# A minibinder against a fungal ADP-ribose 1''-phosphate phosphatase

The starting design is a 64-residue minibinder with two helices and a short strand between them. It sits along an exposed strand of its target, an ADP-ribose 1''-phosphate phosphatase from Leotiomycetes, possibly a single domain of the enzyme.

Target sequence: MTTPPPPSAVILKLSGDLYNIATENAVLVHSCNTRGDWDVGTSRRLRELFPIAYSRYRTHCQTHPRASLLGKTLLIPPQENEKWTTGKKQWIACLFTSHDYGKRKGESDGIVEATKGALQDLKAQLEELGWQEDGDEDYGREERGGEGVPGEIWACKFNSKNFGVEWERSLAVMEEVGLKMFLVNDK

Starting design: MSELLELFDEALEKEFRKLIRSAFSYAEEELSGGSSRAVVELDPEFQPVADVYEEFQRERRRRR

Co-folded model of the target and the binder:
Amino acid sequence: MTTPPPPSAVILKLSGDLYNIATENAVLVHSCNTRGDWDVGTSRRLRELFPIAYSRYRTHCQTHPRASLLGKTLLIPPQENEKWTTGKKQWIACLFTSHDYGKRKGESDGIVEATKGALQDLKAQLEELGWQEDGDEDYGREERGGEGVPGEIWACKFNSKNFGVEWERSLAVMEEVGLKMFLVNDK
Amino acid sequence: MSELLELFDEALEKEFRKLIRSAFSYAEEELSGGSSRAVVELDPEFQPVADVYEEFQRERRRRR
């Protein structure tokens, strides 16, 4: 019996403003509640910059059983009108890590478990869309792969502010899942 | 005039994305040997490049 090694993770740290420094086609990753509410922290700015993606997220929460959302990801493709707001075509990945926020948020262990499931779900969805996991397929393919194919994953320290989970726990999950991504620290 | 400026902005975006990909290639090379442990401290020179791109994006957004 041979178990392949876990996928390699590559996490590159940068300082900056996530929404200015992330590139065209970036997959912007955020931890989200299943309630449909982006009202605090980085979620509020996300709502202001991506009002149509927010509408999609809220509708998704309203039309699905909340238990079926936890530990999954809603991947929202670039919305045409939001290019006027942000200047770029970008994907929004909503990781469902808790049913609520603030005083009613879930326990840290549960949030970490849901984060793992959501990141695994995100990786599977990206792979299904043609996302490159190990190869340099961008060689000579700009006009074919630029539209409708997600690019690199970009995130802030999700789960930390809105859900009070120590960042190192979320980072360990990212390493375990084997993501290639940018982690952007504010400032 | 506006169409020429947009072509210029798109070329700069493509160029920056190539630089971003080379950062991943460099990091993957540093991690070669099968490690699954993967927070990589980038070459200190990379952050200034990212800062230039960030400034470019702020200017692009202002022209909107």

The binder's strand pairs with the target's strand at target Ile11. On one side, the first helix lays Ile20 and Phe24 over a largely nonpolar patch that includes target Val10, Leu12, Trp154 and Phe182. The second helix follows the target from Leu14 to Ile21 and reaches its Trp84 and Thr86.

Structures and binding changes alike come from a computer model that evaluates predicted interfaces, not from measurement. Each mutant is built on, and compared with, the working design, meaning the best so far.

## The first helix and its neighbours

The mutant p.Ala27Arg/p.Glu28Asp/p.Val39Ile is expected to reduce affinity. The model cannot place it reliably, so only the old contacts offer clues. Glu28 forms a salt bridge with target Lys180, which the shorter aspartate may struggle to reach. Arginine puts bulk and charge where Ala27 skims target Val10 and Leu12, and isoleucine enlarges a strand residue already resting against target Ile11, Lys13 and Leu171.

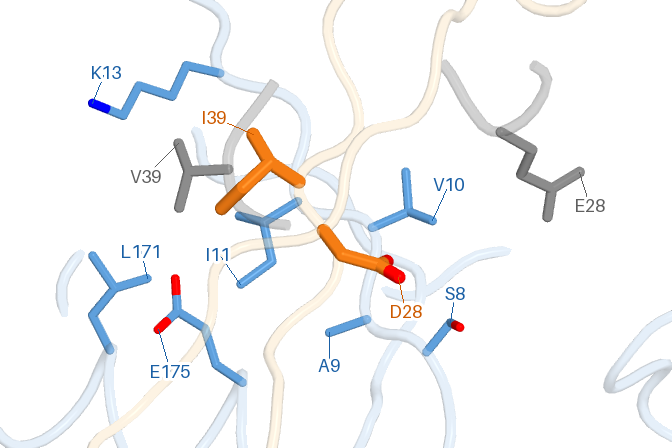
Replacements p.Val39Ile and p.Glu28Asp, laid onto the earlier pose near target Val10, Ile11 and Leu171, with old side chains gray, new ones orange and target residues blue. Only one of the repeated predictions is pictured each time, with dashes for its possible hydrogen bonds; some don't hold up in repeat predictions, and the text doesn't count them.

With p.Phe24Leu/p.Leu42Tyr/p.Ala50Pro, computed binding goes down sharply, and no dependable pose emerges. Leucine offers the nonpolar patch less surface than Phe24, while tyrosine may crowd the space Leu42 fills against target Leu12 and Leu14. Proline, lacking a backbone NH, probably distorts the second helix where it meets target Leu14 and Ile21. Any of the three could be responsible.

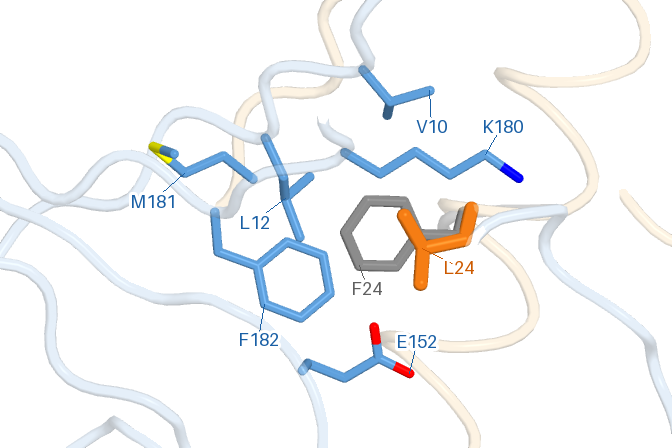
Replacement p.Phe24Leu beside target Val10, Leu12, Lys180 and Phe182.

The pair p.Phe24Met/p.Arg58Ile is predicted to improve binding. Met24 retains the contacts with target Val10, Lys180, Met181 and Phe182, and Ile58 settles against target Asn20, which arginine only grazed. Leu42 also gains a backbone hydrogen bond with target Lys13, extending the strand pairing. A flexible methionine may let the binder seat more snugly, although its effect cannot be separated from that of Ile58. Both replacements enter the working design.

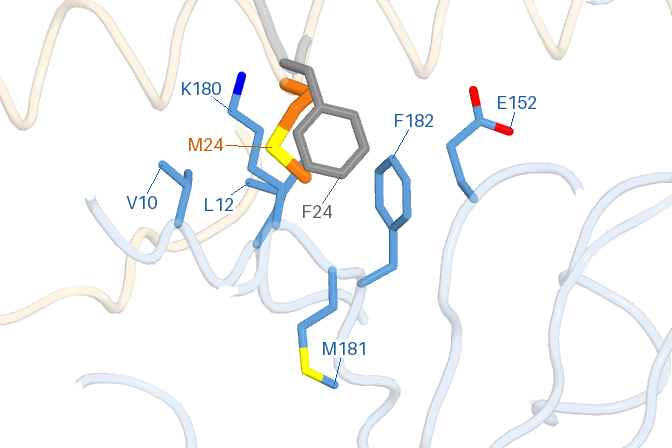
Replacement p.Phe24Met among target Val10, Lys180, Met181 and Phe182.

The mutant p.Phe16Met/p.Leu42Val comes out far behind in the prediction, with its position on the target uncertain. It removes the ring that covers target Thr23 and shortens the side chain lying on target Leu12 and Leu14. Valine branches close to the backbone and may also disturb the hydrogen bond from position 42 to target Lys13.

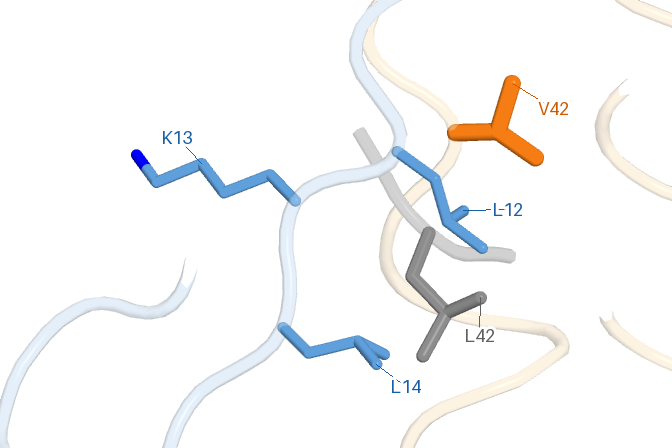
Replacement p.Leu42Val next to target Leu12, Lys13 and Leu14.

A large drop in affinity is expected for p.Glu13Asp/p.Ala23Glu/p.Ala50Asp, which also lacks a convincing pose. Glu13 hydrogen-bonds to the backbone of target Glu24, perhaps beyond an aspartate's reach. The other replacements bring carboxylates close to target Leu12 and Ile21, where shedding water without finding a polar partner would be costly.

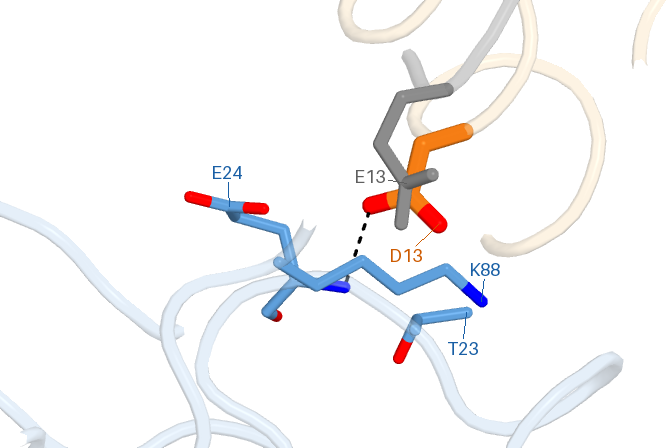
Replacement p.Glu13Asp near target Thr23, Glu24 and Lys88.

## The strand and the polar rim

The pair p.Arg17Asn/p.Glu41Met is predicted to impair binding severely. Asn17 still touches target Thr23 and Met41 still lies against target Lys13, but two salt bridges disappear: Arg17 with target Asp138, and Glu41 with target Lys13. Residue 38 also loses its packing against target Ala9 and Glu175. Touching the same neighbours apparently does not make up for the missing charge pairs.

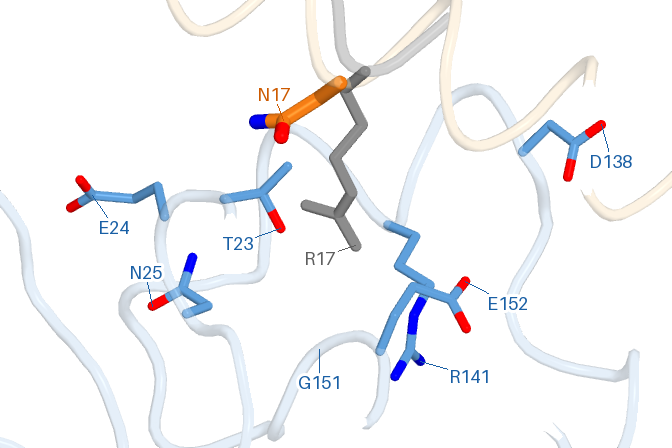
Replacement p.Arg17Asn with target Thr23, Asp138 and Arg141.

Computed binding goes down for p.Glu41Gln/p.Arg60His. Glutamine has nearly the shape of glutamate but no charge, and it keeps only a glancing contact with target Lys13. His60 loses the hydrogen bond that arginine makes to the backbone of target Gly87. The salt bridge is again a plausible cause, though it is not removed alone.

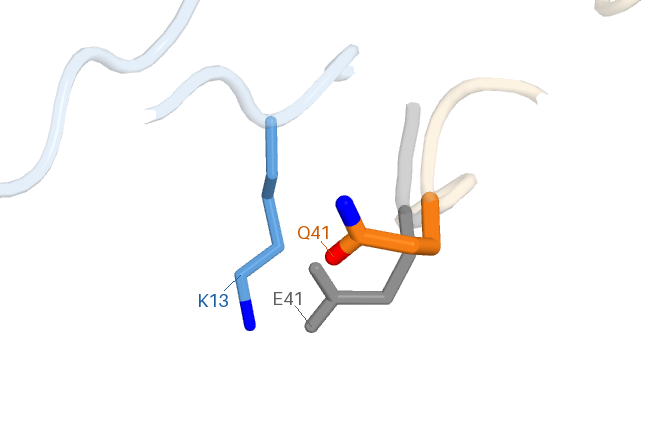
Replacement p.Glu41Gln opposite target Lys13.

The mutant p.Ala38Gly/p.Gln57Met/p.Ile58Lys comes out behind in the prediction. Gly38 keeps its backbone bond to target Ile11 and adds one to target Ala9, but gives up packing there and its contact with target Glu175. Met57 trades target Asn20 for target Lys88, while Lys58 stays on that asparagine. The added backbone bonding may be outweighed by lost packing and glycine's flexibility.

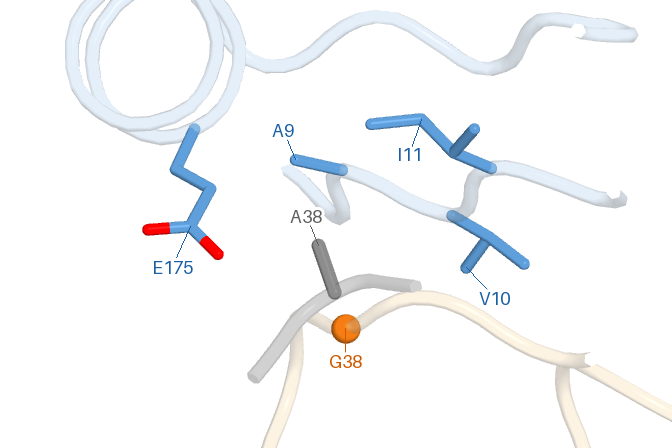
Replacement p.Ala38Gly alongside target Ala9, Ile11 and Glu175.

For p.Glu28Ile/p.Glu54Asn, the model expects much lower affinity and finds no trustworthy pose. Isoleucine cannot form the salt bridge with target Lys180. Asparagine would relieve the repulsion between Glu54 and target Asp17, but it may be too short to keep the hydrogen bond to that residue's backbone or the packing against target Gly16 and Asn20.

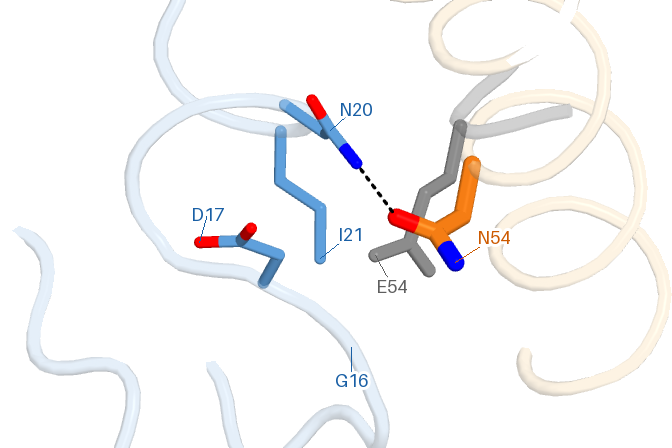
Replacement p.Glu54Asn near target Gly16, Asp17 and Asn20.

The combination p.Arg21Leu/p.Glu41Ile/p.Arg64Pro is predicted to impair binding greatly, and its placement is unresolved. Nonpolar side chains take over from Arg21 and Glu41, the charged partners of target Glu152 and Lys13. Since Arg64 merely brushes target Lys83 at the binder's tip, the forfeited salt bridges seem the likelier explanation.

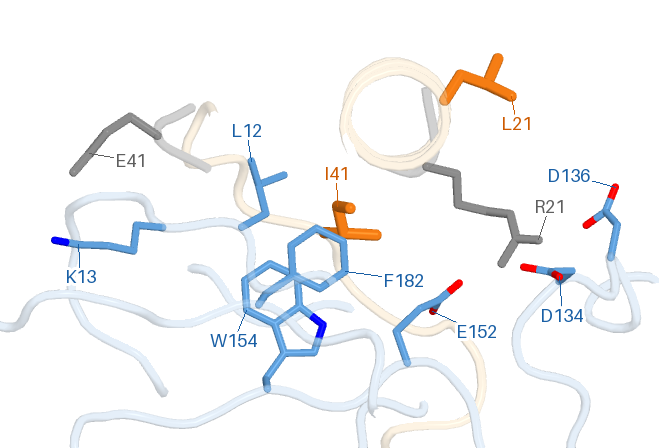
Replacements p.Glu41Ile and p.Arg21Leu, laid onto the earlier pose near target Lys13 and Glu152.

With p.Glu41Gln/p.Leu42Phe/p.Gln47Phe, computed binding falls steeply, leaving no reliable complex to inspect. Besides neutralizing position 41, this mutant puts a rigid ring where leucine fits against target Leu12 and Leu14. Phe47 has no polar side-chain group to replace glutamine's hydrogen bond to the backbone of target Ser15. These changes probably add to the cost seen in the earlier Gln41 mutant.

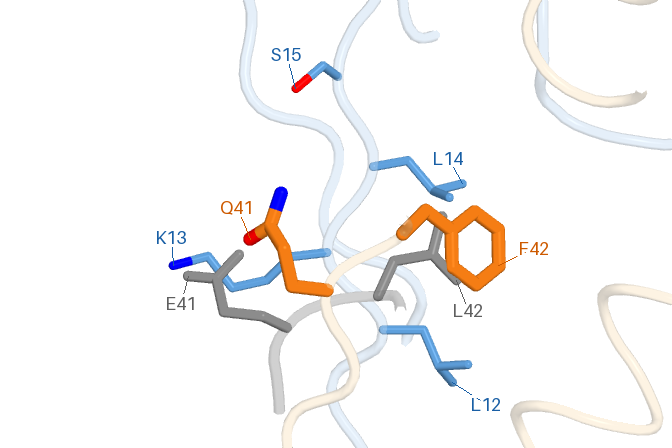
Replacements p.Leu42Phe and p.Glu41Gln along target Leu12 to Ser15.

## The helix faces and the loop before the strand

The mutant p.Glu13Asp/p.Ala50Gly/p.Tyr53Ala lands far behind in the prediction, without a settled pose. Ala50 and Tyr53 together cover target Ile21, so trimming both would leave it poorly buried, and glycine tends to loosen a helix. The shortened residue 13 may contribute, but it again comes with other changes.

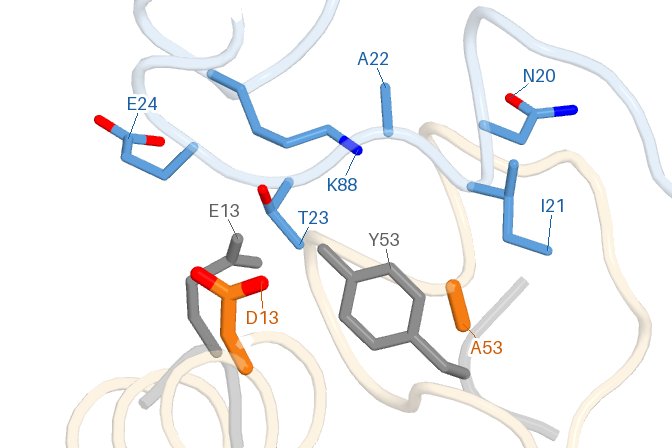
Replacements p.Tyr53Ala and p.Glu13Asp, laid onto the earlier pose near target Ile21, Thr23 and Glu24.

The set p.Ser25Arg/p.Ala38Ser/p.Arg61Lys is expected to enhance affinity. Ser38 preserves alanine's packing and strand pairing, and its hydroxyl suits a hydrogen bond with target Glu175, previously made by the backbone. Lys61 keeps the bond to target Asn20, reaches the backbone of target Tyr19 and rests on target Thr86, no longer lying close to the like-charged target Arg45. Position 25 makes no lasting contact either way, so the gain probably comes from 38, 61 or both. All three are carried into the working design.

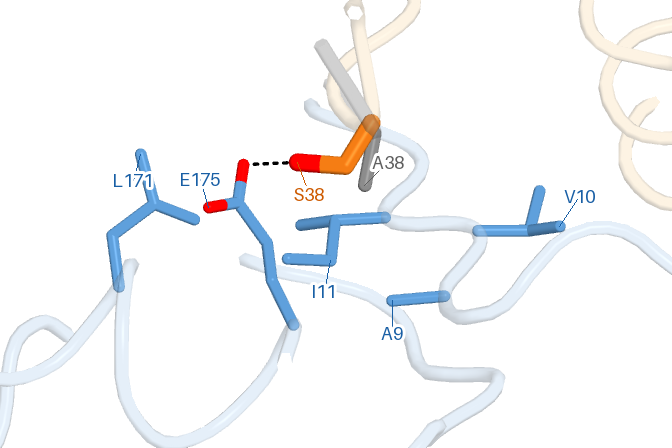
Replacement p.Ala38Ser beside target Ala9, Ile11 and Glu175.

Computed binding is essentially unchanged by p.Leu31Val/p.Arg60Tyr, and neither replacement is kept. Val31 holds on to target Val10 but no longer reaches target Pro7. Tyr60 loses the hydrogen bond to target Gly87. These peripheral contacts appear dispensable, which points further toward position 41 as the cause in the earlier Gln41/His60 mutant.

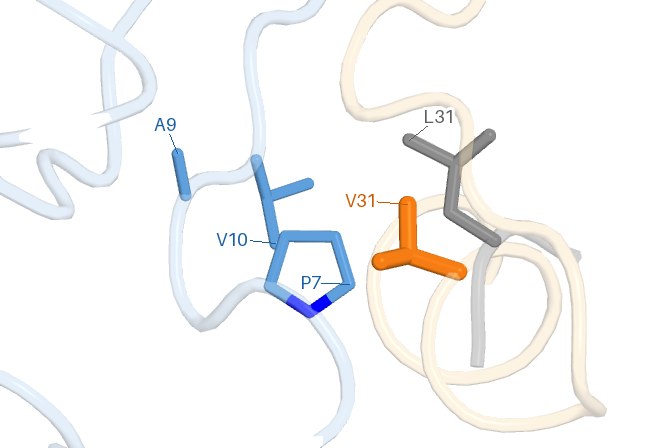
Replacement p.Leu31Val near target Pro7, Ala9 and Val10.

The pair p.Met24Tyr/p.Val40Ile is predicted to impair binding markedly. Tyr24 touches target Leu12, Lys180 and Phe182 but loses target Val10 and Met181. Ile40 keeps valine's backbone bonds and its contact with target Leu12. Since phenylalanine fits at 24 in the starting design, a ring alone is unlikely to be the problem. The added hydroxyl, or crowding from two larger residues over target Leu12, could be, but the contacts do not settle this.

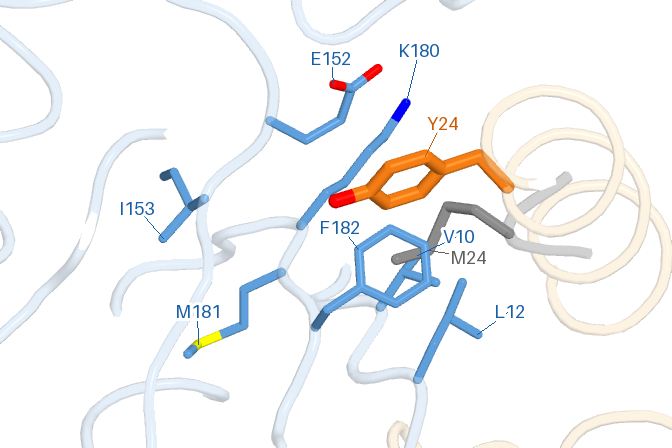
Replacement p.Met24Tyr among target Val10, Leu12, Met181 and Phe182.

## The whole interface

The best design overall carries p.Phe24Met/p.Ser25Arg/p.Ala38Ser/p.Arg58Ile/p.Arg61Lys. It comes out far ahead of the starting design in the prediction, with a confidently modelled interface.

Final design: MSELLELFDEALEKEFRKLIRSAMRYAEEELSGGSSRSVVELDPEFQPVADVYEEFQIERKRRR

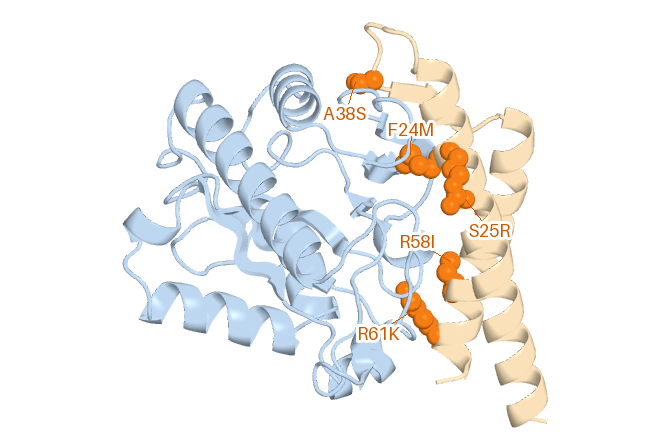
The final complex, with the target pale blue, the binder pale orange and side chains that differ from the start shown as orange spheres.

Because every mutant combines replacements, preferences at single positions remain inferences. The predictions favor a binder whose residues 38 to 42 pair with the backbone of target Ile11 and Lys13, with a small serine at 38, valines at 39 and 40, and leucine at 42. Beside the strand, they favor Ile20 and a flexible, nonpolar Met24 over the patch around target Phe182. Phe16, Ala50 and Tyr53 supply the cover for target Ile21 and Thr23.

At the rim, the favored pattern is complementary charge: Glu41 for target Lys13, Glu28 for target Lys180, and arginines at 17 and 21 toward target Asp138 and Glu152. Long polar side chains at 13, 47, 54 and 61 reach the target's backbone, and Ile58 rests on its Asn20. Positions 31 and 60 appear more tolerant.

The predictions argue against removing those charges, placing carboxylates beside nonpolar target residues, putting aromatic rings at 42 or tyrosine at 24, and introducing proline or glycine at 50.